Designing a nanobody against an archaeal anticodon-binding domain protein

The target is the aminoacyl-tRNA synthetase class I anticodon-binding domain-containing protein from Candidatus Bathyarchaeota archaeon.

Target sequence: MKAVTLTPQEAEAVKALMDALRAAEGEDEFQSAVFDVARAAGMRPGKLFRVLYQILLGRPQGPRFGPYVVAMGKESVIRELEKTVSGR

Starting nanobody, numbered sequentially rather than by an antibody scheme: QVQLVESGGGLVQAGGSLRLSCAASGYTSSIIDVGWYRQAPGKERELVAGILIKRGGTYYADSVKGRFTISRDNAKNTVYLQMNSLKPEDTAVYYCAAEVWLRYIEEYWGQGTQVTVSS

The two are predicted to dock like this:
């Protein structure tokens, strides 16, 4: 079941995050990317984190994002985000 | 737990200025950002400005850019909203809200401070 409907602002932020993750290496850069994208989009960091966890975990909460990306692999995380942004 | 207390609200003439304060206490080392919101009668609460506590950086709603400045005092766990060139449409209850990363990201709110701008 598709669980997440994104506003245009949220979709753009998620796309920007995917690009930032592709360029990032390591836990700290993965974590920083969320804050940088949220600030550039004019949204609270918590709002972006909740959107990401809803996509990745099916709930609005999750562990620290940087370590999560390290554990799951950044390509796996990007793939899951891409599915939601593209509607698949 | 985090507790937030707003102060600095009041009655001011159009064109005037006010400075709001949001003093944080409790587990403040885990605060990731503080935002100011406002709610006018009959309207939805809207984000006005925000500041990233550890990473730095600020952001503003378009309606207040150039007139409002959010800042923090490094020593006091206090965030300020300097409001200049106030207009009657800025009249609202102003709330500060903190996002705090303990186990999960949690949100804490102050009780609000009334700002009234008369023409």
């Amino acid at each position: 079941m598709k669980a997440v409907t994104l506003t245009p602002q949220e979709a753009e932020a998620v796309k920007a995050l995917m690009d930032a993750l592709r360029a990032a290496e390591g836990e700290d850069e993965f974590q920083s990317a969320v804050f940088d994208v949220a600030r550039a989009a004019g949204m609270r960091p918590g709002k972006l984190f909740r959107v990401l966890y809803q996509i990745l975990l099916g709930r609005p909460q999750g562990p620290r994002f940087g370590p999560y990306v390290v554990a799951m692999g950044k390509e796996s995380v990007i793939r899951e985000l891409e599915k939601t942004v593209s509607g698949r | 737990q985090v507790q937030l207390v707003e102060s600095g609200g009041g009655l001011v003439q159009a064109g005037g200025s006010l400075r709001l304060s949001c003093a944080a206490s409790g587990y403040t080392s885990s605060i990731i950002d503080v935002g100011w919101y406002r709610q006018a009668p009959g309207k939805e609460r809207e984000l006005v400005a925000g500041i990233l506590i550890k990473r730095g950086g600020t952001y503003y709603a378009d309606s207040v850019k150039g007139r409002f400045t959010i800042s923090r005092d490094n020593a006091k766990n206090t965030v300020y909203l300097q409001m200049n060139s106030l207009k009657p449409e800025d009249t609202a209850v102003y709330y500060c809200a903190a996002e705090v990363w303990l186990r999960y990201i949690e949100e804490y709110w102050g009780q609000g401070t009334q700002v009234t701008v008369s023409s």

All structures and outcomes described here are computed predictions, and none has been measured.

1. The first variant makes the substitution Arg55Ile in the binder's CDR2. The arginine lies against target Ser32 and Phe35 and forms a hydrogen bond with the serine. The modelled interface deteriorates sharply, so the starting design remains the baseline, the best design so far. No reliable binding arrangement emerges. Isoleucine is short and branches close to the backbone, so it may be unable to reach this stretch of target helix.

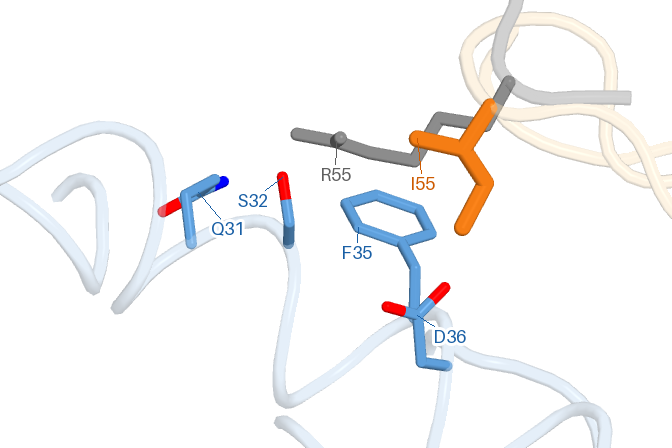
Arg55Ile overlaid on the baseline pose, with the old side chain in gray, the new one in orange, and target Gln31, Ser32, Phe35 and Asp36 in blue. Throughout, dashed lines are the polar contacts of just the one model drawn; the description keeps to bonds found in a majority of the models.

2. This variant combines Asp33Glu, Arg55Tyr and Trp101Tyr. Binder Asp33 forms a salt bridge with target Arg44 and touches Pro45, binder Arg55 meets Ser32 and Phe35, and binder Trp101 rests against Phe49, Tyr53 and Arg64. Together the substitutions make the modelled interface deteriorate severely, and none is kept. The nanobody cannot be placed with confidence. A displaced carboxylate or a smaller aromatic ring could be responsible, but the effects cannot be separated.

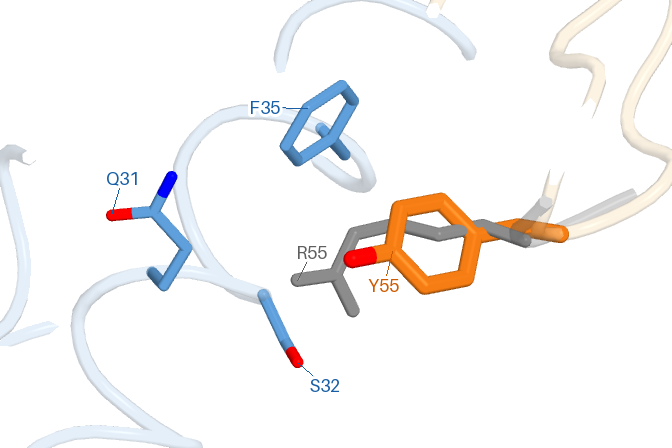
Arg55Tyr overlaid on the baseline pose, beside target Gln31, Ser32 and Phe35.

3. Leu52Met changes a CDR2 residue that sits among target Phe35, Arg39 and Pro45. The modelled interface improves greatly, and this variant becomes the baseline. Methionine keeps those neighbours and also reaches Ala38. Elsewhere, binder Tyr59 gains a hydrogen bond to target Arg44, while binder Arg55 loses its bond to Ser32. A flexible, unbranched hydrophobic chain probably settles between the target helices more easily than forked leucine does.

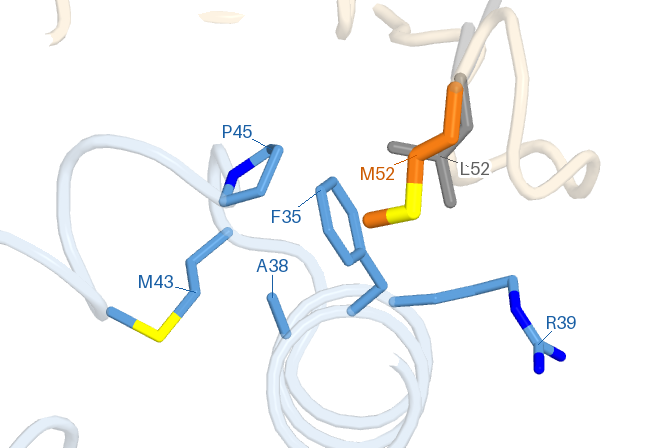
Leu52Met among target Phe35, Ala38, Arg39, Met43 and Pro45.

4. Arg55Tyr is now tested alone. In the new baseline, the arginine touches target Ser32 and Phe35 and forms a salt bridge with Asp36. The modelled interface is essentially unchanged, and the baseline keeps arginine. Tyrosine lies along target Gln31, Ser32 and Phe35, and the backbone of binder Gly56 gains a hydrogen bond to target Arg39. These contacts plausibly make up for the missing salt bridge.

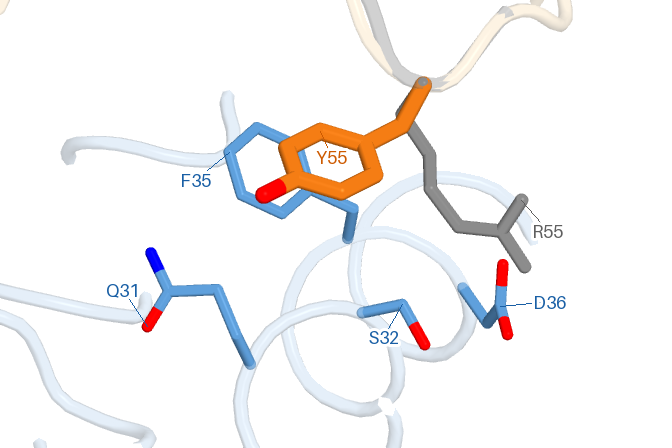
Arg55Tyr with target Gln31, Ser32, Phe35 and Asp36.

5. In CDR3, Trp101His replaces a ring that presses against target Phe49 and Arg64, at a position whose backbone also hydrogen-bonds to Arg64. The modelled interface deteriorates steeply, and tryptophan stays. The variant has no dependable placement on the target. Histidine is smaller and more polar, and probably cannot cover the aromatic ring and long arginine side chain as the broad indole does.

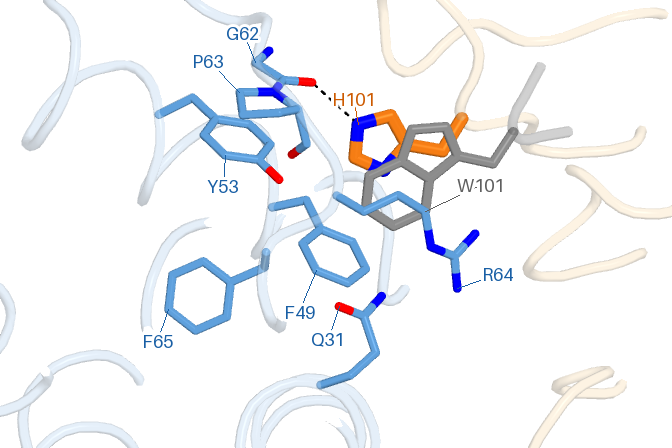
Trp101His with nearby target residues, including Phe49, Tyr53, Arg64 and Phe65.

6. Tyr59Phe removes a hydroxyl group from CDR2. The tyrosine spans target Arg39, Gly42, Met43 and Arg44, and hydrogen-bonds to the last of these. A large deterioration of the modelled interface follows, and the baseline stands. Phenylalanine still touches Gly42, Met43 and Arg44, and binder Glu99 gains contact with target Gly46, but the hydrogen bond and the Arg39 contact are gone. In this particular baseline, the hydroxyl may help seat the ring on the target loop.

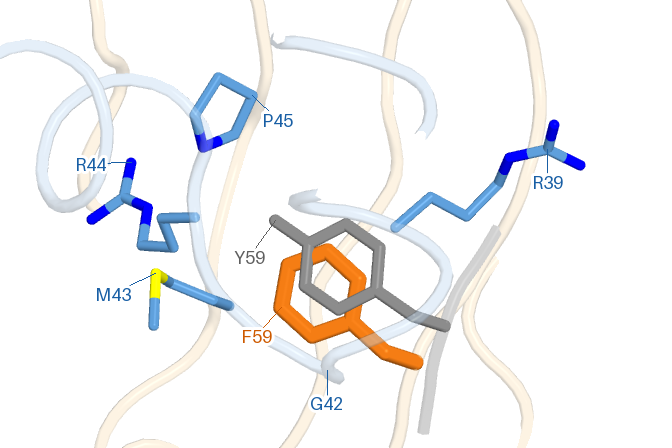
Tyr59Phe beside target Arg39, Gly42, Met43, Arg44 and Pro45.

7. Met52Tyr puts an aromatic ring where the binder's methionine contacts target Phe35, Ala38, Arg39 and Pro45. The modelled interface deteriorates greatly, so methionine is retained. The prediction yields no convincing complex from which to read new contacts. A likely explanation is that this recess accommodates a slender, bending chain much better than a wide, rigid ring with a polar tip.

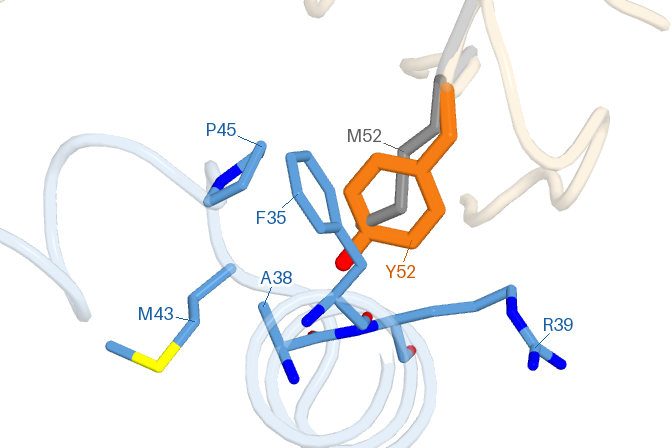
Met52Tyr superimposed on the baseline pose, among target Phe35, Ala38, Arg39, Met43 and Pro45.

8. Asp33Tyr alters the CDR1 residue that pairs its charge with target Arg44 and touches Pro45. Here the modelled interface deteriorates severely, and the variant is set aside. Where the nanobody would sit becomes uncertain. Tyrosine cannot form the salt bridge and needs much more room than aspartate, so lost charge, added bulk or both may be at work.

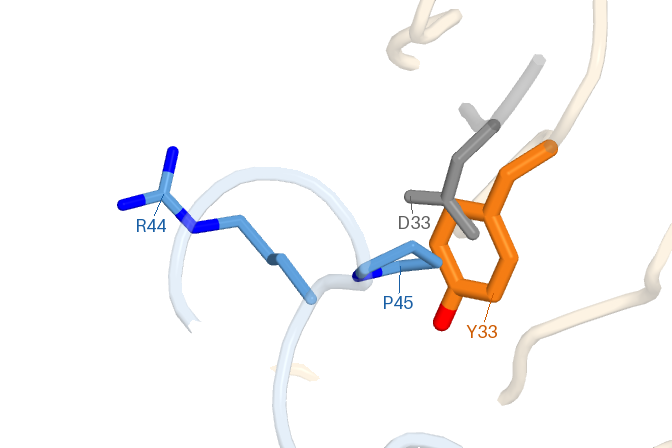
Asp33Tyr next to target Arg44 and Pro45.

9. Glu107Val exchanges an acidic CDR3 residue, also salt-bridged to target Arg44, for a small hydrophobic one. The modelled interface deteriorates sharply, and glutamate remains. No trustworthy binding geometry is found. Binder Asp33 is still present, which suggests that it is not enough by itself and that the target arginine is best held by acidic groups from both CDR1 and CDR3.

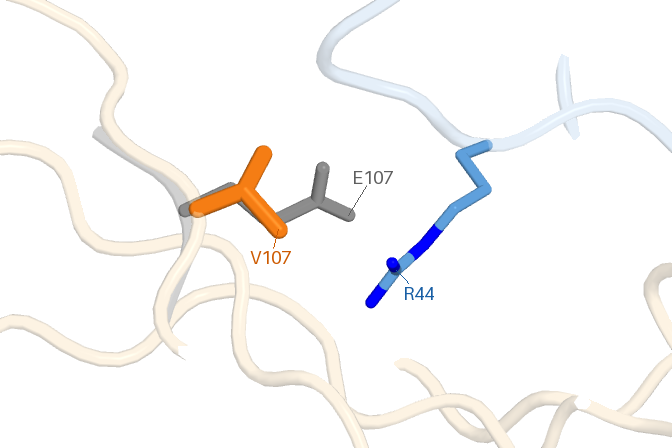
Glu107Val next to target Arg44.

10. Ile32Val trims a carbon from the CDR1 side chain that leans on target Phe35. The result is a large deterioration of the modelled interface, and the baseline is kept. The variant has no well-defined position on the target. Valine preserves both hydrophobicity and branching, so the likeliest cause is that it falls short of the phenylalanine ring.

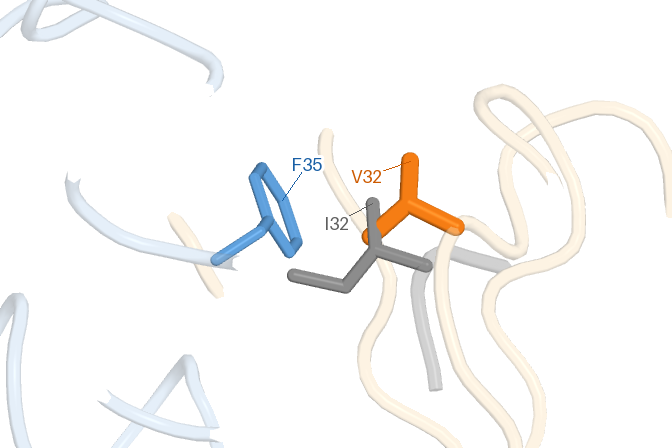
Ile32Val beside target Phe35.

11. Tyr59Glu, Trp101Asn and Tyr104His arrive together. Binder Tyr59 covers target Arg39 and the loop from Gly42 to Arg44, binder Trp101 meets Phe49 and Arg64, and binder Tyr104 touches Gln61. The modelled interface deteriorates drastically, and all three substitutions are dropped. No credible complex is predicted. Trading large aromatic side chains for smaller polar ones probably removes too much packing surface, although the share of each is unknown.

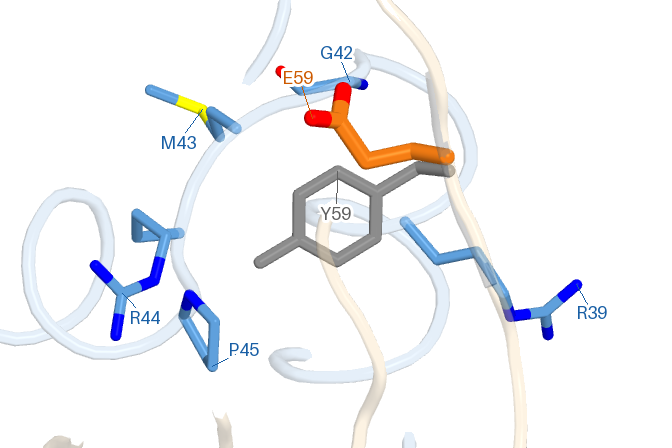
Tyr59Glu overlaid on the baseline pose, near target Arg39, Gly42, Met43, Arg44 and Pro45.

12. Ile32Trp returns to the CDR1 contact with target Phe35, this time with a much larger side chain. The modelled interface deteriorates steeply, and isoleucine stays. The nanobody's placement is too uncertain to assign contacts. Since both valine and tryptophan fare badly, the position appears to need a close match in size, and the indole may crowd its surroundings.

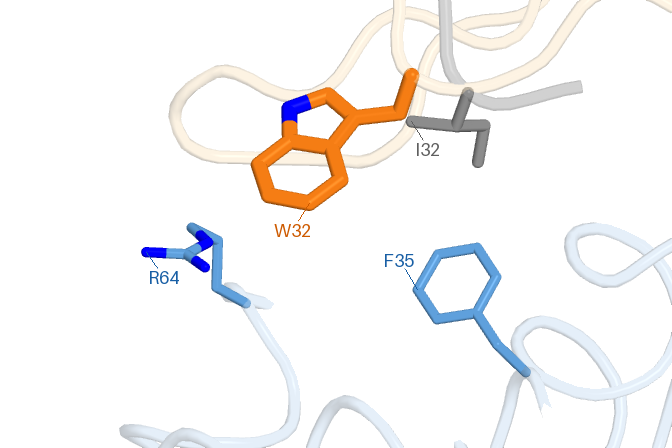
Ile32Trp with target Phe35 and Arg64.

13. Arg55Gly removes the CDR2 side chain that touches target Ser32 and Phe35 and pairs with Asp36. The modelled interface deteriorates greatly, leaving the baseline as it is. Glycine makes no lasting contact with the target. Binder Glu99 gains a salt bridge to target Arg44, while the backbone of binder Trp101 loses its hydrogen bond to Arg64. Taken with isoleucine and tyrosine, this suggests that reach matters more than charge at position 55. Glycine may also loosen the loop.

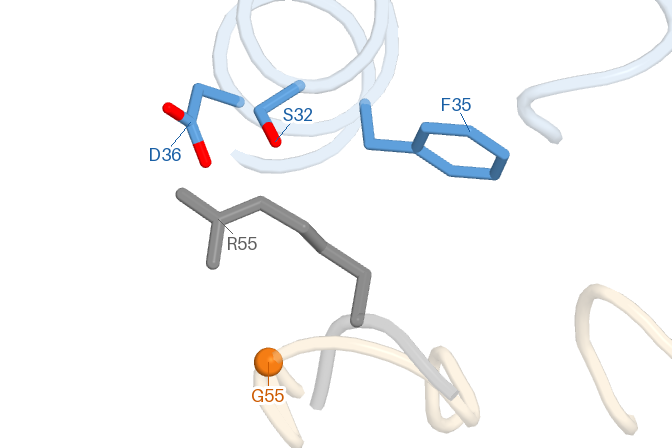
Arg55Gly beside target Ser32, Phe35 and Asp36.

14. Thr58Asp places a negative charge at a CDR2 position that only grazes target Arg39. The modelled interface improves, and the baseline now carries Met52 and Asp58. The aspartate, too, makes only marginal contact with Arg39. Binder Glu99 gains a salt bridge to target Arg44, while hydrogen bonds from binder Tyr59 to Arg44 and from the binder's Trp101 backbone to Arg64 disappear. These contacts do not readily explain the gain, though longer-range attraction to an arginine-rich surface is one possibility.

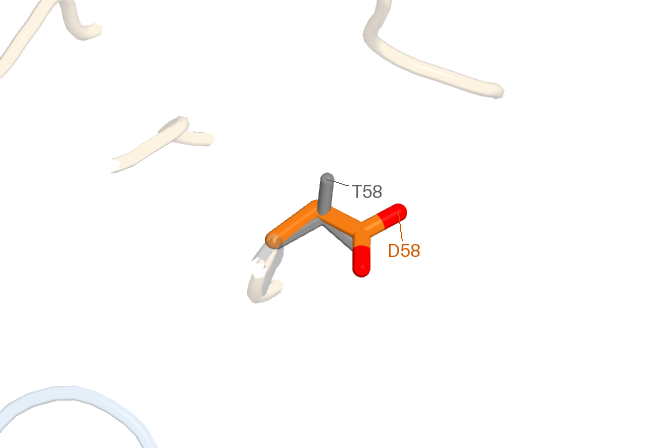
Thr58Asp, with no target residue near enough to be drawn.

15. The next variant joins Tyr59Phe, Tyr104Trp and Glu107Asp. Binder Tyr59 lies over target Arg39 and Gly42 to Arg44, binder Tyr104 touches Gln61, and binder Glu107 pairs with Arg44. The modelled interface deteriorates, and the set is not adopted. Phenylalanine gives up the Arg44 contact, tryptophan extends to Gly62, and aspartate preserves the salt bridge. Binder Asp33 gains packing against target Arg44, while binder Met52 loses touch with Phe35. The shorter acid or the lost packing might account for the decline, but no substitution can be singled out.

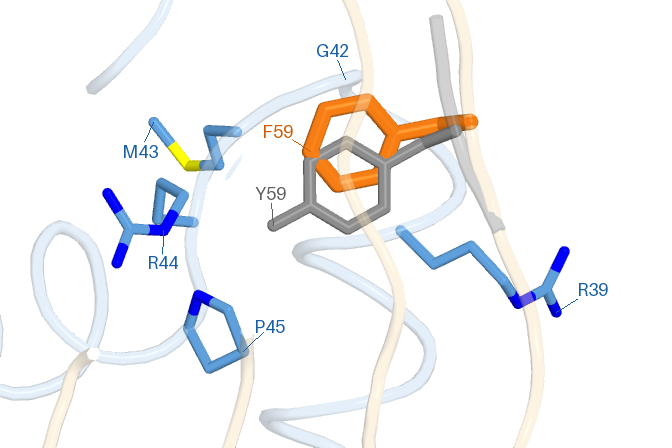
Tyr59Phe with target Arg39, Gly42, Met43, Arg44 and Pro45.

16. Arg55Tyr, Tyr59Phe and Arg103Glu are made together. Binder Arg55 contacts target Ser32, Phe35 and Asp36, binder Tyr59 covers Arg39 and Gly42 to Arg44, and Arg103 in CDR3 just brushes target Gly62. The modelled interface improves, and all three enter the baseline. The new tyrosine lies on Gln31, Ser32 and Phe35, the phenylalanine on Arg39, Gly42 and Met43, and the glutamate remains at the fringe by Gly62. Binder Trp101 regains its backbone hydrogen bond to target Arg64, while binder Met52 loses its Phe35 contact and binder Glu99 its salt bridge to Arg44. Removing two arginines and adding an acid may suit this positively charged site, and the hydroxyl at position 59 may be dispensable because it no longer bonded to Arg44 in the preceding baseline. Credit nevertheless belongs to the combination.

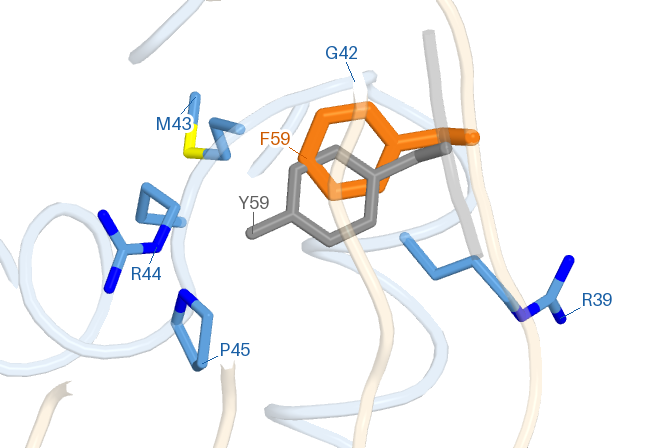
Tyr59Phe alongside target Arg39 and the stretch from Gly42 to Pro45.

17. Ile105Thr introduces a smaller, polar side chain where CDR3 rests on target Gly46 and Phe49. The modelled interface deteriorates severely, and isoleucine is kept. Threonine leaves those partners and only skims target Arg50, Pro60 and Gln61. Binder Ile32 moves from target Phe35 to Phe49, and binder Asp33 gains contacts with Arg44 and the Gly46 backbone. Binder Leu47 and Phe59 lose target Arg44 and Arg39, respectively. Such widespread changes suggest that the nanobody shifts once this hydrophobic support is gone.

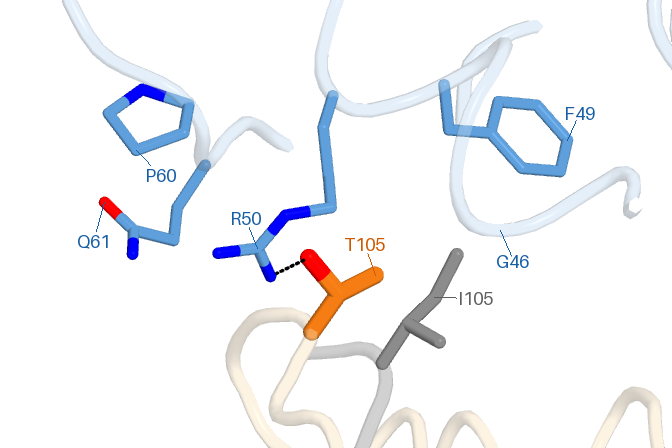
Ile105Thr with target Gly46, Phe49, Arg50, Pro60 and Gln61.

18. Met52Tyr is tried in the current baseline, where methionine touches target Ala38, Arg39 and Pro45. The modelled interface deteriorates sharply, and methionine stays. Tyrosine retains Arg39 and Pro45 and hydrogen-bonds to the backbone of target Met43, but it misses Ala38. Binder Tyr55 loses target Gln31, binder Phe59 loses Arg39 and Met43, and binder Glu99 gains a salt bridge to Arg44. The ring seems to displace its CDR2 neighbours, at a cost that the new polar contacts do not repay.

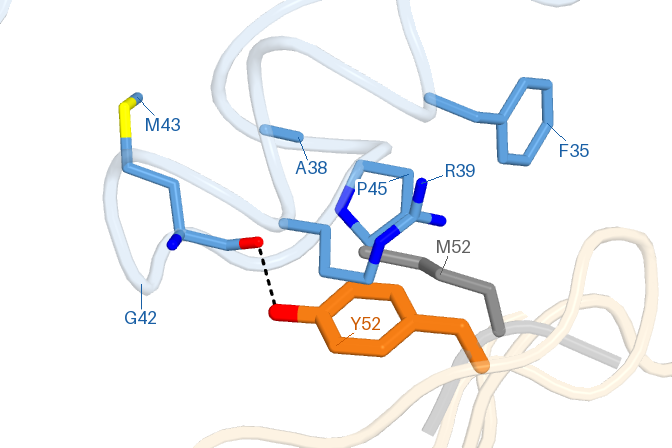
Met52Tyr among target Phe35, Ala38, Arg39, Gly42, Met43 and Pro45.

19. Ile105Leu moves the branch point of the CDR3 side chain that contacts target Gly46 and Phe49. The modelled interface deteriorates greatly, and the substitution is discarded. Leucine touches the same residues, while target Arg44 gains packing from binder Asp33 and a salt bridge from binder Glu99. The contacts therefore do not explain the result. Isoleucine's exact shape, together with its hydrophobicity, may be what counts.

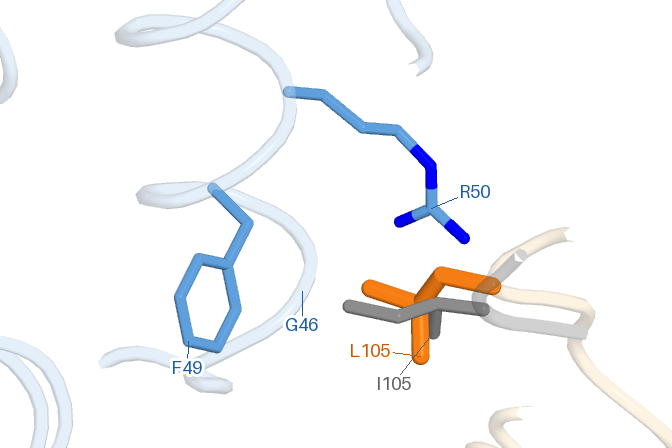
Ile105Leu beside target Gly46, Phe49 and Arg50.

The best design overall is variant 16, which carries Leu52Met, Arg55Tyr, Thr58Asp, Tyr59Phe and Arg103Glu. Its modelled interface is greatly improved over the start and is predicted with confidence.

Final sequence: QVQLVESGGGLVQAGGSLRLSCAASGYTSSIIDVGWYRQAPGKERELVAGIMIKYGGDFYADSVKGRFTISRDNAKNTVYLQMNSLKPEDTAVYYCAAEVWLEYIEEYWGQGTQVTVSS

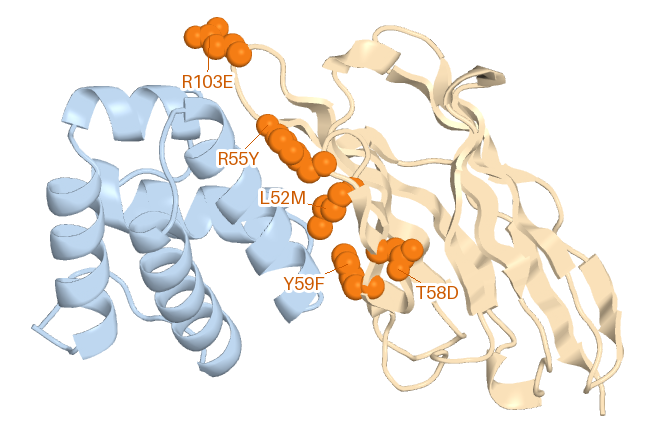
The final complex, with the target in pale blue, the binder in pale orange and the side chains that differ from the start as orange spheres.

Against this target, the predictions favor a binder that surrounds target Arg44. Binder Asp33 and Glu107 supply salt bridges, Tyr37 and the Ala97 backbone supply hydrogen bonds, and Leu47 and Glu99 lie alongside. Binder Glu99 also engages target Arg50 and the Gly46 backbone. Extra negative charge at the binder's rim appears welcome, with direct support for Asp58 and support only in combination for Glu103.

Around this polar centre, the predictions favor closely fitted packing. They prefer flexible methionine at binder position 52, against target Ala38, Arg39 and Pro45, and isoleucines at 32 and 105, against target Phe35 and Phe49, respectively. Position 101 is best served by tryptophan, covering target Phe49 and Arg64, and position 55 by a long side chain such as arginine or tyrosine. Binder Tyr104 covers target Gln61 but is never varied alone. An aromatic ring suits position 59, where the value of the hydroxyl seems to depend on the other substitutions present.

The predictions argue against replacing the acids at binder positions 33 and 107 with uncharged residues, placing a bulky ring at 52, shortening 55 or 101, and resizing 32. They also counsel care with seemingly conservative changes, since valine at 32 and leucine at 105 each make the modelled interface much worse.